# Nanobody substitutions against a winged helix-turn-helix regulator

The target is a winged helix-turn-helix transcriptional regulator from a Candidatus Saccharibacteria bacterium.

Target sequence: MIKTNNVEILKALADETRLRLLSKIVDSKRPTLTCEIIDSCASFLELSQPTISHHINKLVLAGILNEHKQSKQKAYTLNFMLLESIGIDIAKLSNQ

Starting nanobody, numbered sequentially along the chain: QVQLQESGGGLVQPGGSLRLSCSASGSVGIINEMGWYRQALGKQRELVANIMGLTLIYYIDSVKGRFTISRDNAKNMVYLQMNSLKPEDTAVYFCNADIIRRDNRRIIDEYWGQGTQVTVSS

A model of the two together, with the target as the first chain:
């Protein structure tokens, strides 16, 4: 069994761009972000798609996002229970 | 391997109340999110209310103050208390959940119930 330790989770959260991305998921009122939303987030954050994909990958590797397919698009679901299990209130943290 | 089952729908007069229940059964892992959607005849399915994690609750504006979502984590249940019902609340209500697998906590699967009819008419 591979466990993501708390330090790696905190390192993945310690970035302004990643926190703004997670805020977008929280504000969408659904736990899942699609590739279409990612493109909207790239435009909104004034970042390139490779840059946004890099940040998403860091969140996936830490277990904060679950990558899966939805139709022919990649989708990412925020793991609220992981964050709550280590005492993180993502709605407060991502809202600054 | 997980089944969501709604109950509590029915016919009620305007101003009345109903309580919907949704149970998760089978190989239920860790519930990441549970919520309620509704679909009126000829309309798209829309989110009504959900609980993300244990504490983050959302309602659409048209039901705020009238509907209350709650979750019993120990029983794998979610509830929707619907008060002050209006004819515009008439719809099939569907339970939805994202559930994290216990054997691999990086995997989250989505499940839907079959729906329960709520009809508000005088």
């Amino acid at each position: 069994m591979i466990k993501t330790n708390n330090v790696e989770i905190l390192k993945a959260l310690a970035d302004e761009t990643r926190l703004r991305l997670l805020s977008k998921i929280v504000d969408s009122k659904r736990p899942t972000l699609t590739c279409e939303i990612i493109d909207s987030c790239a435009s909104f954050l004034e970042l390139s798609q490779p840059t946004i994909s890099h940040h998403i990958n860091k969140l996936v590797l830490a277990g904060i996002l679950n990558e899966h397919k939805q139709s022919k698009q990649k989708a990412y679901t925020l793991n609220f229970m992981l964050l709550e299990s280590i005492g993180i209130d993502i709605a407060k943290l991502s809202n600054q | 391997q997980v089944q969501l089952q709604e109950s509590g729908g029915g016919l009620v007069q305007p101003g009345g109340s109903l309580r919907l229940s949704c149970s998760a059964s089978g190989s239920v892992g860790i519930i990441n999110e549970m919520g309620w959607y509704r679909q009126a005849l000829g309309k798209q399915r829309e989110l009504v209310a959900n609980i993300m994690g244990l504490t983050l609750i959302y309602y659409i504006d048209s039901v705020k103050g009238r509907f209350t979502i709650s979750r019993d984590n120990a029983k794998n249940m979610v509830y929707l208390q619907m008060n002050s019902l209006k004819p515009e609340d008439t719809a099939v209500y569907f339970c939805n959940a994202d559930i994290i697998r216990r054997d691999n906590r990086r995997i989250i699967d989505e499940y839907w119930g079959q729906g329960t009819q709520v009809t508000v008419s005088s």

All structures and outcomes here are computational predictions, so any gain, loss or preservation of binding is computed rather than measured.

## CDR1 and CDR2 near target Phe80

Each mutant is compared with the template, the best design so far. We begin with Asn32Gln in CDR1, where Asn32 hydrogen-bonds to the backbone of target Leu78, Phe80 and Met81 and lies against Asn79 and Phe80. The mutant ranks far worse, and the model cannot place it reliably. One extra methylene probably carries the amide past its backbone partners.

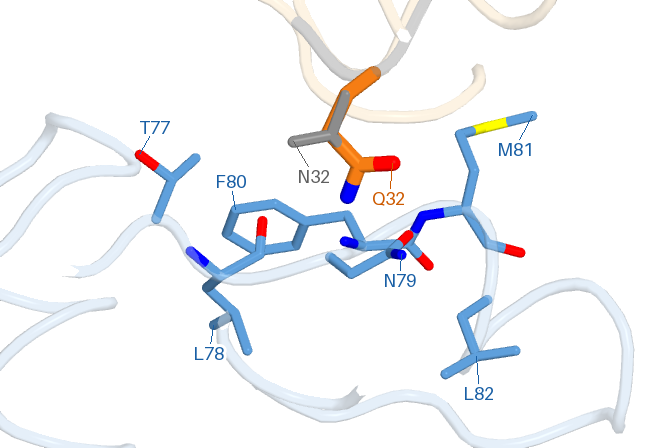
Asn32Gln overlaid on the template's pose near target Leu78 to Met81, with the old side chain gray, the new one orange and target residues blue. In every panel, a dashed line is a polar contact in that particular model; only those that persist from model to model count as bonds in the text.

Gly53Asp alters a CDR2 residue that just brushes target Phe80, Met81 and Glu84. Binding is predicted to weaken greatly, and no dependable complex emerges. There may be no room for a side chain, particularly an acid beside target Glu84.

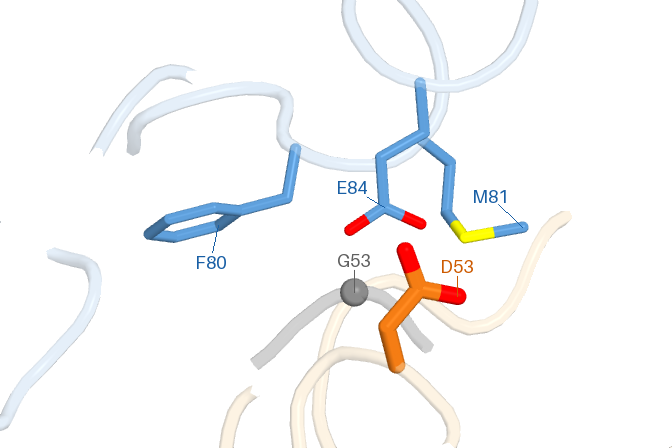
Gly53Asp overlaid on the template's pose near target Phe80, Met81 and Glu84.

## Side chains at target Lys29, Pro31 and Asn66

Tyr58Phe removes the hydroxyl from a CDR2 ring resting on target Lys29. The substitution is predicted to be harmless, though no improvement, and is not kept. Phenylalanine makes the same contact, suggesting that the hydroxyl is dispensable.

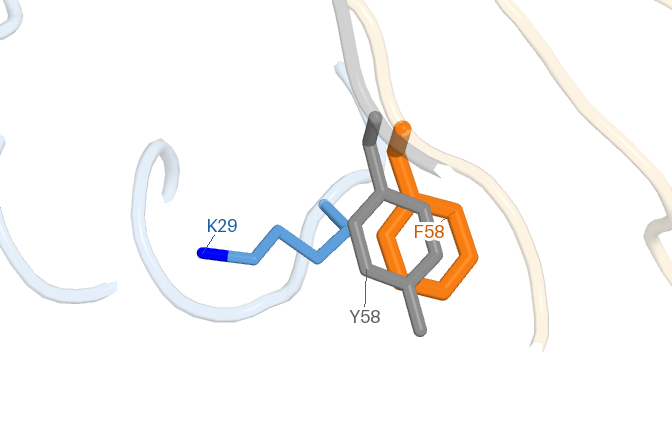
Tyr58Phe beside target Lys29.

In CDR3, Ile107Val shortens a side chain that grazes target Asn66. The ranking is essentially unchanged, so Ile107 stays. Valine touches Asn66 just as lightly, and the missing carbon apparently contributes little.

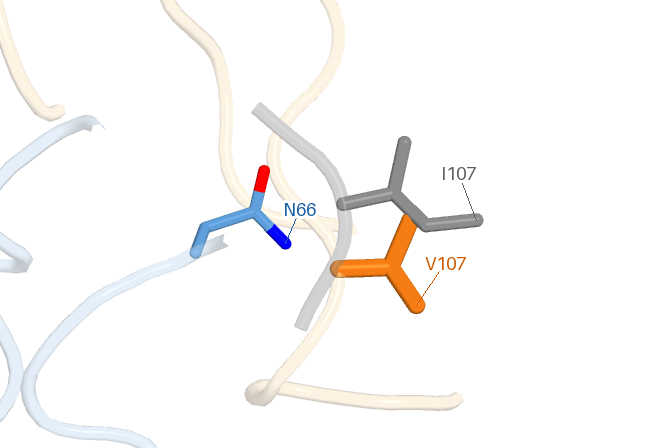
Ile107Val beside target Asn66.

Glu33Gln neutralizes a CDR1 residue lying against target Pro31. This mutant is more likely to bind, by the model, and becomes the template. Glutamine keeps the contact, so the gain may come from no longer holding a charge against a nonpolar ring.

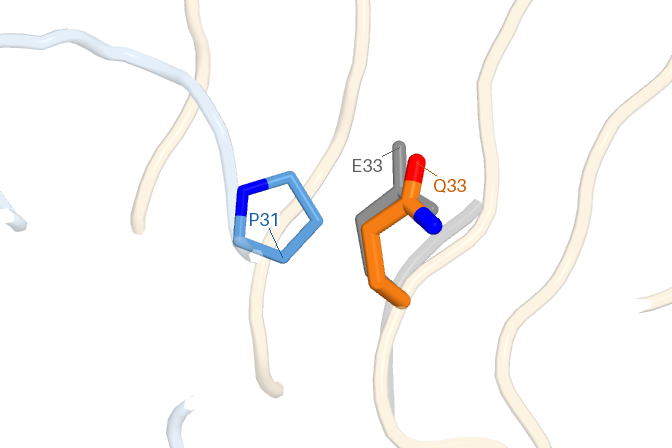
Glu33Gln beside target Pro31.

## The binder's face across the target's Lys29 loop and Met81 helix

Asn50Gln and Leu54Val come together in CDR2. Asn50 hydrogen-bonds to the backbone of target Lys29, while Leu54 rests on target Met81 and Glu84 and bonds to Glu84 through its own backbone. The pair ranks worse. Gln50 trades its hydrogen bond for contact with target Pro31, and Val54 retains only Met81. Either loss could be responsible.

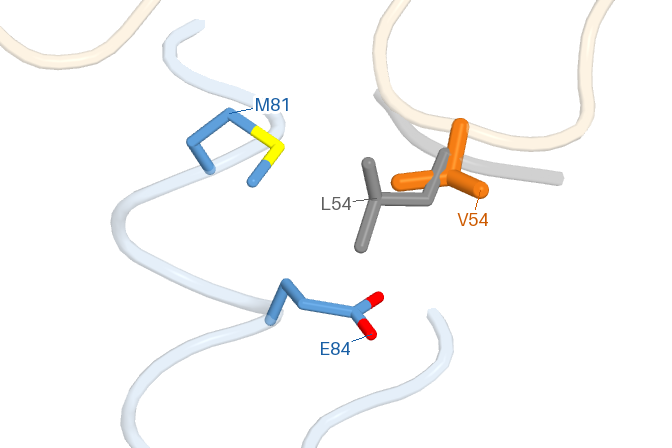
Leu54Val beside target Met81 and Glu84.

The next mutant combines Ile30Trp and Met52Leu. Ile30 in CDR1 touches target Met81, and Met52 in CDR2 spans target Lys29, Arg30, Pro31 and Phe80. The calculation disfavors the combination. Trp30 finds no stable contact and Leu52 misses Arg30, so both may fit less well than the originals.

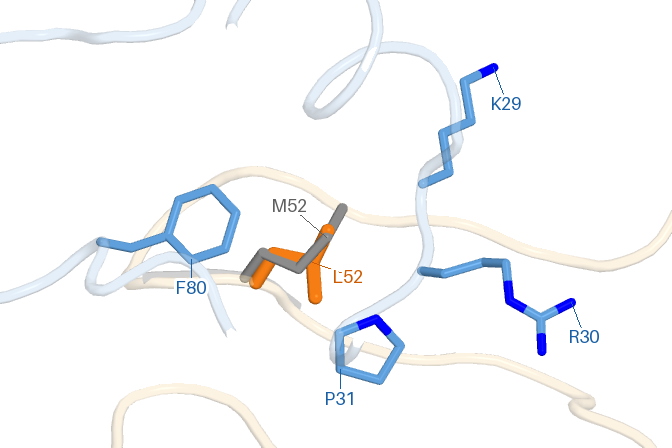
Met52Leu among target Lys29, Arg30, Pro31 and Phe80.

Asn50Glu changes only the residue bonded to the backbone of target Lys29. It is predicted to be harmful. Glu50 bonds to the backbone of target Thr32 instead. Binder Arg105 gains a hydrogen bond to target Ser85, but Gln33 leaves target Pro31, and Met52 leaves Lys29 and Arg30. The longer, charged side chain seems to disturb its neighbors' fit.

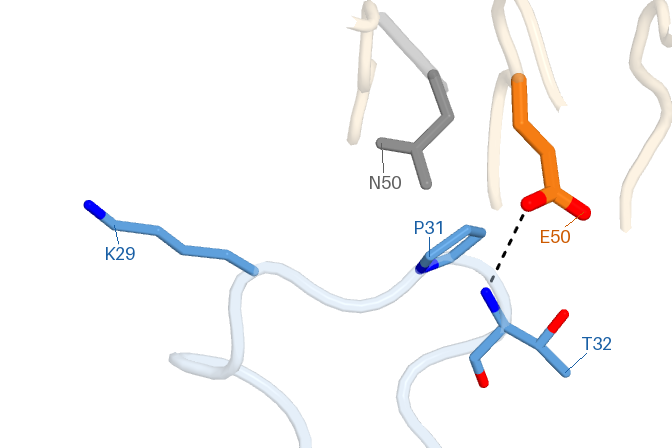
Asn50Glu near target Lys29, Pro31 and Thr32.

## CDR2 and the CDR3 contact with the target's strands

Leu56Arg in CDR2 is paired with Ile108Val in CDR3. Leu56 touches target Ala91, and Ile108 lies on target Asn66, Thr77 and Asn79. Together they are predicted to strengthen binding, and both enter the template.

The binder shifts position. Arg56 hydrogen-bonds to the backbone of target Val26 and contacts Phe80, while Val108 rests on target Asn66 and His68 and pairs backbone to backbone with Glu67. Binder Thr55 gains hydrogen bonds to target Glu84 and Ile100 reaches Asn66, although Gln33 loses Pro31 and Met52 loses Lys29 and Arg30. The new hydrogen bonds plausibly outweigh these losses, but neither substitution can be credited alone.

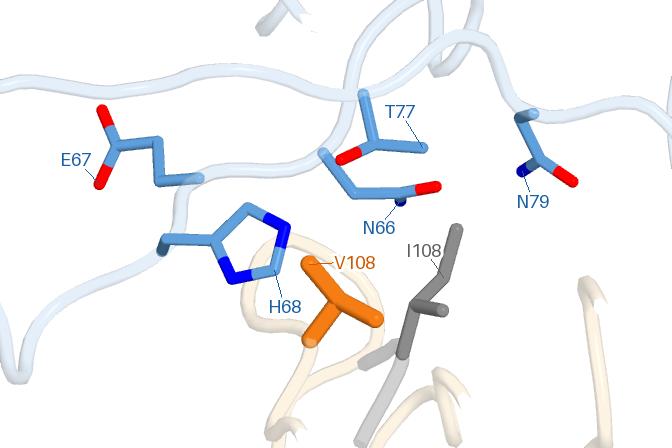
Ile108Val near target Asn66, Glu67, His68, Thr77 and Asn79.

Met52Ile and Thr55Lys both fall in CDR2. Met52 now touches target Pro31 and Phe80, and Thr55 bonds to target Glu84 through both side chain and backbone. By the model, this mutant is far less likely to bind, and its placement is uncertain. Branched isoleucine may fit poorly, or lysine may fail to replace the short hydroxyl despite its complementary charge.

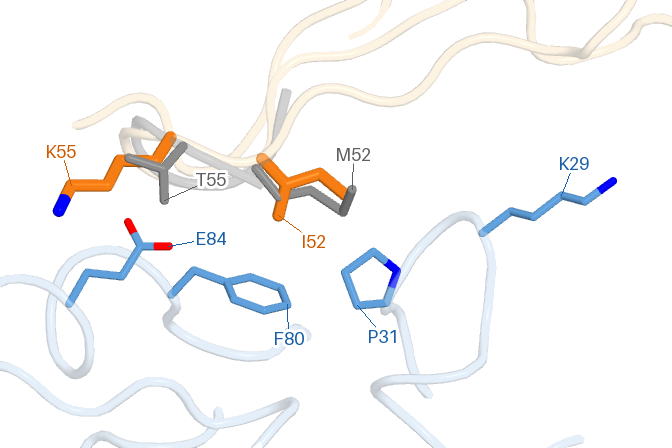
Met52Ile and Thr55Lys near target Lys29, Pro31, Phe80 and Glu84.

Thr55Val with Tyr58Arg replaces the hydroxyl bonded to target Glu84 and the ring on target Lys29. The result ranks much worse. In a shifted pose, Val55 hardly reaches Glu84, and Arg58 bonds to the backbone of target Val26 and Ser28. Binder Asn32 loses target Asn79, Arg56 moves from Phe80 to Ala91, and Arg105 loses its backbone bond to Asn66. The new contacts apparently cannot make up for the old.

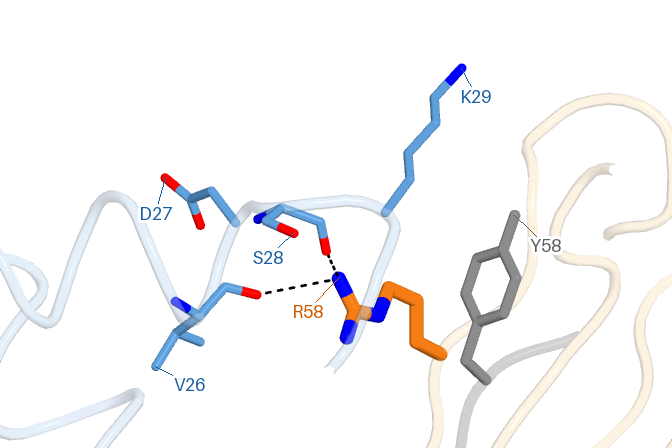
Tyr58Arg beside target Val26 to Lys29.

## Around target Arg30 and His68

Asp98Leu replaces a CDR3 residue that forms a salt bridge with target Arg30. The calculation favors it, and Leu98 joins the template. Leucine lies against Arg30, binder Met52 regains target Lys29, and Glu110 gains contact with His68, while Arg56 loses Phe80. Burying a carboxylate costs hydration, and arginine has a nonpolar stem, so leucine may suit this site better, especially as binder Glu110 also offers Arg30 a counter-charge.

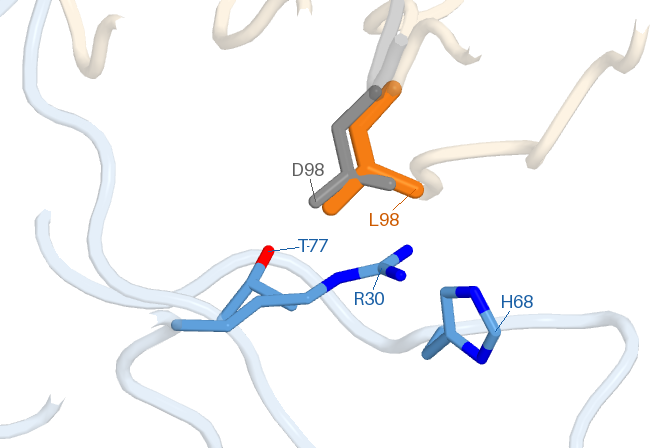
Asp98Leu near target Arg30, His68 and Thr77.

Next come Tyr58Asp and Glu110Trp. Tyr58 rests on target Lys29. Glu110 in CDR3 forms its salt bridge with target Arg30, touches His68 and bonds through its backbone to Gln70. A large weakening of binding is predicted. Asp58 makes no lasting contact, and Trp110 keeps His68 and a bond to Gln70 but loses the salt bridge. Binder Tyr37 also releases target Arg30, and Leu47 and Asn50 release Lys29. Loosening this loop probably outweighs Leu98's added contacts with target His68 and Thr77.

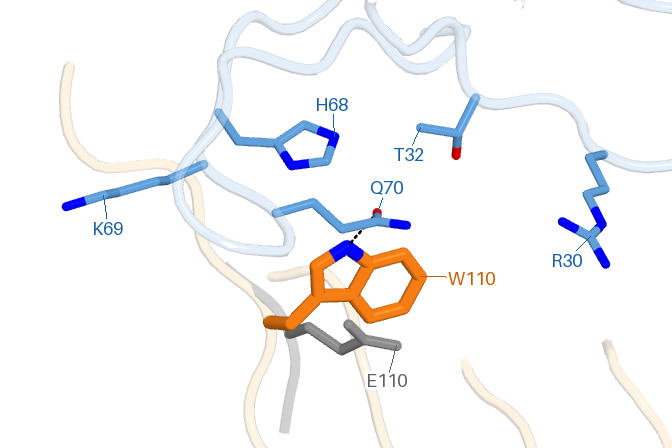
Glu110Trp near target Arg30, His68 and Gln70.

## Contacts at target Phe80, Glu84 and Asn66

Met52Gly accompanies Tyr58Phe. Met52 covers target Lys29, Pro31 and Phe80, and Tyr58 touches Lys29. The mutant is strongly disfavored by the calculation. Phe58 keeps its contact, but Gly52 only skims target Phe80 and Glu84. Binder Gln33 and Arg56 reach Phe80, while Asn50 loses its bond to Lys29. Since Tyr58Phe alone was neutral in an earlier template, the missing methionine is the likelier cause.

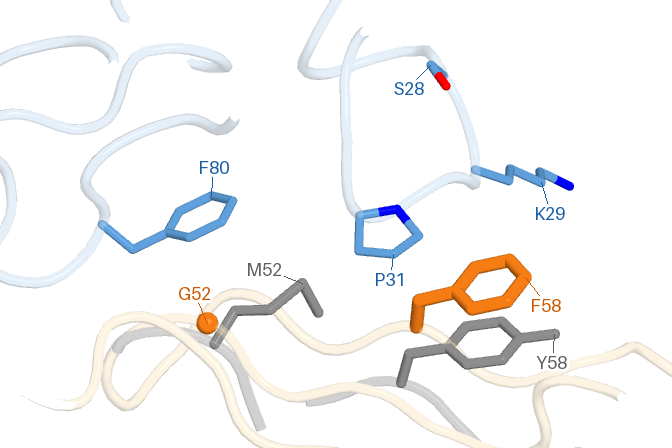
Met52Gly and Tyr58Phe near target Lys29, Pro31 and Phe80.

Gly53Arg is combined with Arg105Tyr. Gly53 sits lightly against target Phe80, Met81 and Glu84, and the backbone of Arg105 in CDR3 bonds to target Asn66. The pair is predicted to be very harmful, with no trustworthy pose. Crowding at position 53 would explain both this result and Gly53Asp, although Tyr105 may contribute.

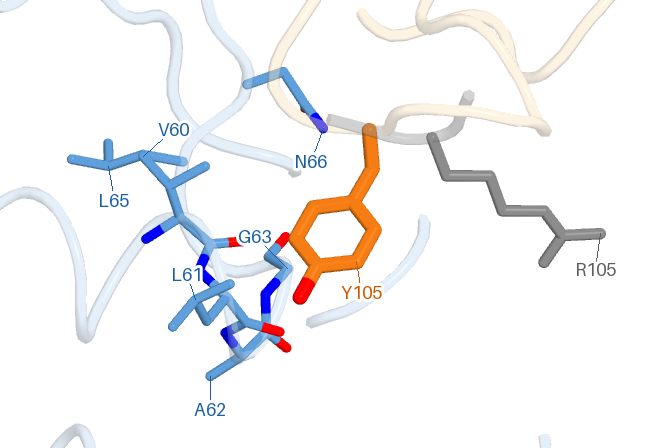
Arg105Tyr overlaid on the template's pose near target Val60, Leu61 and Asn66.

Leu54Ala trims a residue that touches target Met81 and bonds through its backbone to Glu84. This mutant is less likely to bind, by the model. Alanine keeps the bond but loses Met81. Binder Thr55 and Val108 lose backbone bonds to target Glu84 and Lys69, respectively, and Met52 loses Lys29. Leucine's nonpolar contact may help seat the whole binder.

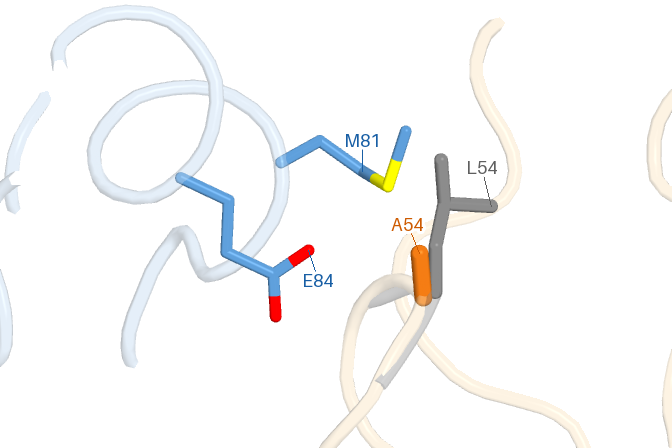
Leu54Ala beside target Met81 and Glu84.

Arg106Asn changes a CDR3 residue that touches target Val60 and pairs with the backbone of Glu67. Predicted binding holds about level, and the template keeps Arg106. Asparagine preserves both interactions, and binder Leu98 additionally touches target Thr77. The backbone seems to matter more here than the charge.

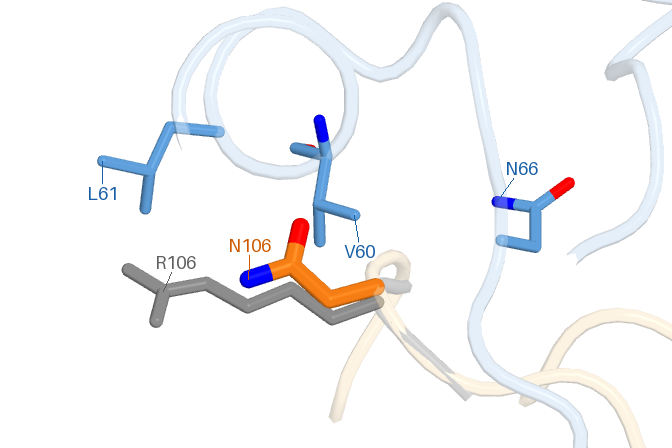
Arg106Asn near target Val60, Leu61 and Asn66.

## CDR1 and CDR2 at target Lys29 and Met81

Asn50Asp with Leu54Tyr alters the amide bonded to the backbone of target Lys29 and the leucine on target Met81. The mutant ranks worse. Tyr54 keeps the Met81 contact and the backbone bond to Glu84, but Asp50 scarcely meets Lys29. Binder Gln33 gains a bond to target Thr77, while Val108 loses its pairing with Lys69. Aspartate cannot donate a hydrogen bond as asparagine does, a possible cause, though tyrosine's bulk may also count.

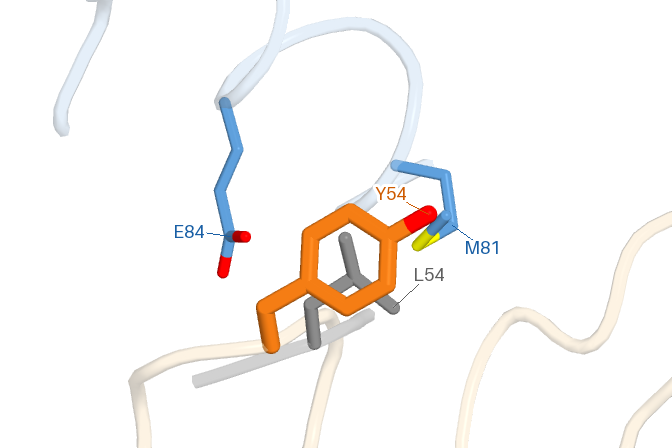
Leu54Tyr beside target Met81 and Glu84.

Asn32Met and Tyr58Ile replace the amide bonded to the backbone of target Leu78, Phe80 and Met81 and the ring on target Lys29. The model finds binding far less likely and settles on no reliable complex. Methionine cannot reproduce those hydrogen bonds, which fits the Asn32Gln result, but losing the ring may matter too.

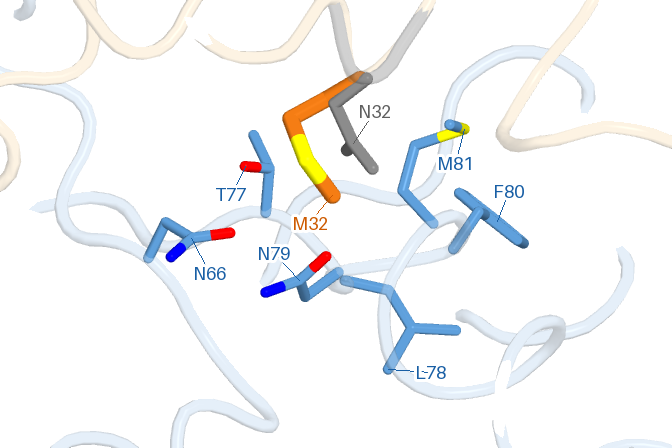
Asn32Met overlaid on the template's pose near target Thr77 to Met81.

## What the target wants from a binder

The best design carries Glu33Gln, Leu56Arg, Asp98Leu and Ile108Val. It ranks far better than the starting nanobody, and its interface is predicted with confidence.

Final sequence: QVQLQESGGGLVQPGGSLRLSCSASGSVGIINQMGWYRQALGKQRELVANIMGLTRIYYIDSVKGRFTISRDNAKNMVYLQMNSLKPEDTAVYFCNALIIRRDNRRIVDEYWGQGTQVTVSS

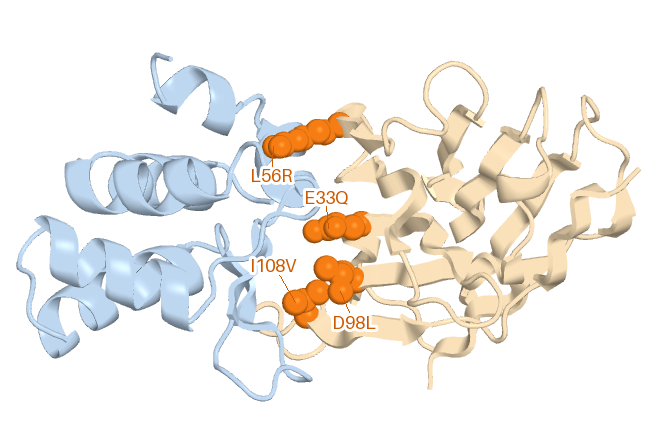
The final complex, with the target pale blue, the binder pale orange and side chains that differ from the start as orange spheres.

Around target Leu78 to Glu84, the predictions favor a close fit: asparagine at binder position 32 for the backbone hydrogen bonds, glycine at 53, and leucine at 54 against target Met81. Binder Ile30 on Met81 and Thr55 on Glu84 also appear worth keeping, though each was changed only in pairs.

At the target's Val26 to Pro31 loop, they favor binder Asn50 and Arg56 for bonding to the backbone, Met52 for nonpolar cover, an aromatic ring at 58 and neutral glutamine at 33. Target Arg30 is best served in the model by leucine at 98, alongside polar partners Glu110 and framework Tyr37.

Along target Asn66 to Lys69, CDR3 relies largely on backbone pairing, with Val108 in the favored arrangement. Conservative or smaller replacements at 106 and 107 were tolerated.

The predictions argue against lengthening Asn32, adding a side chain at 53, placing an acid at 50, or stripping the nonpolar side chains from 52 and 54.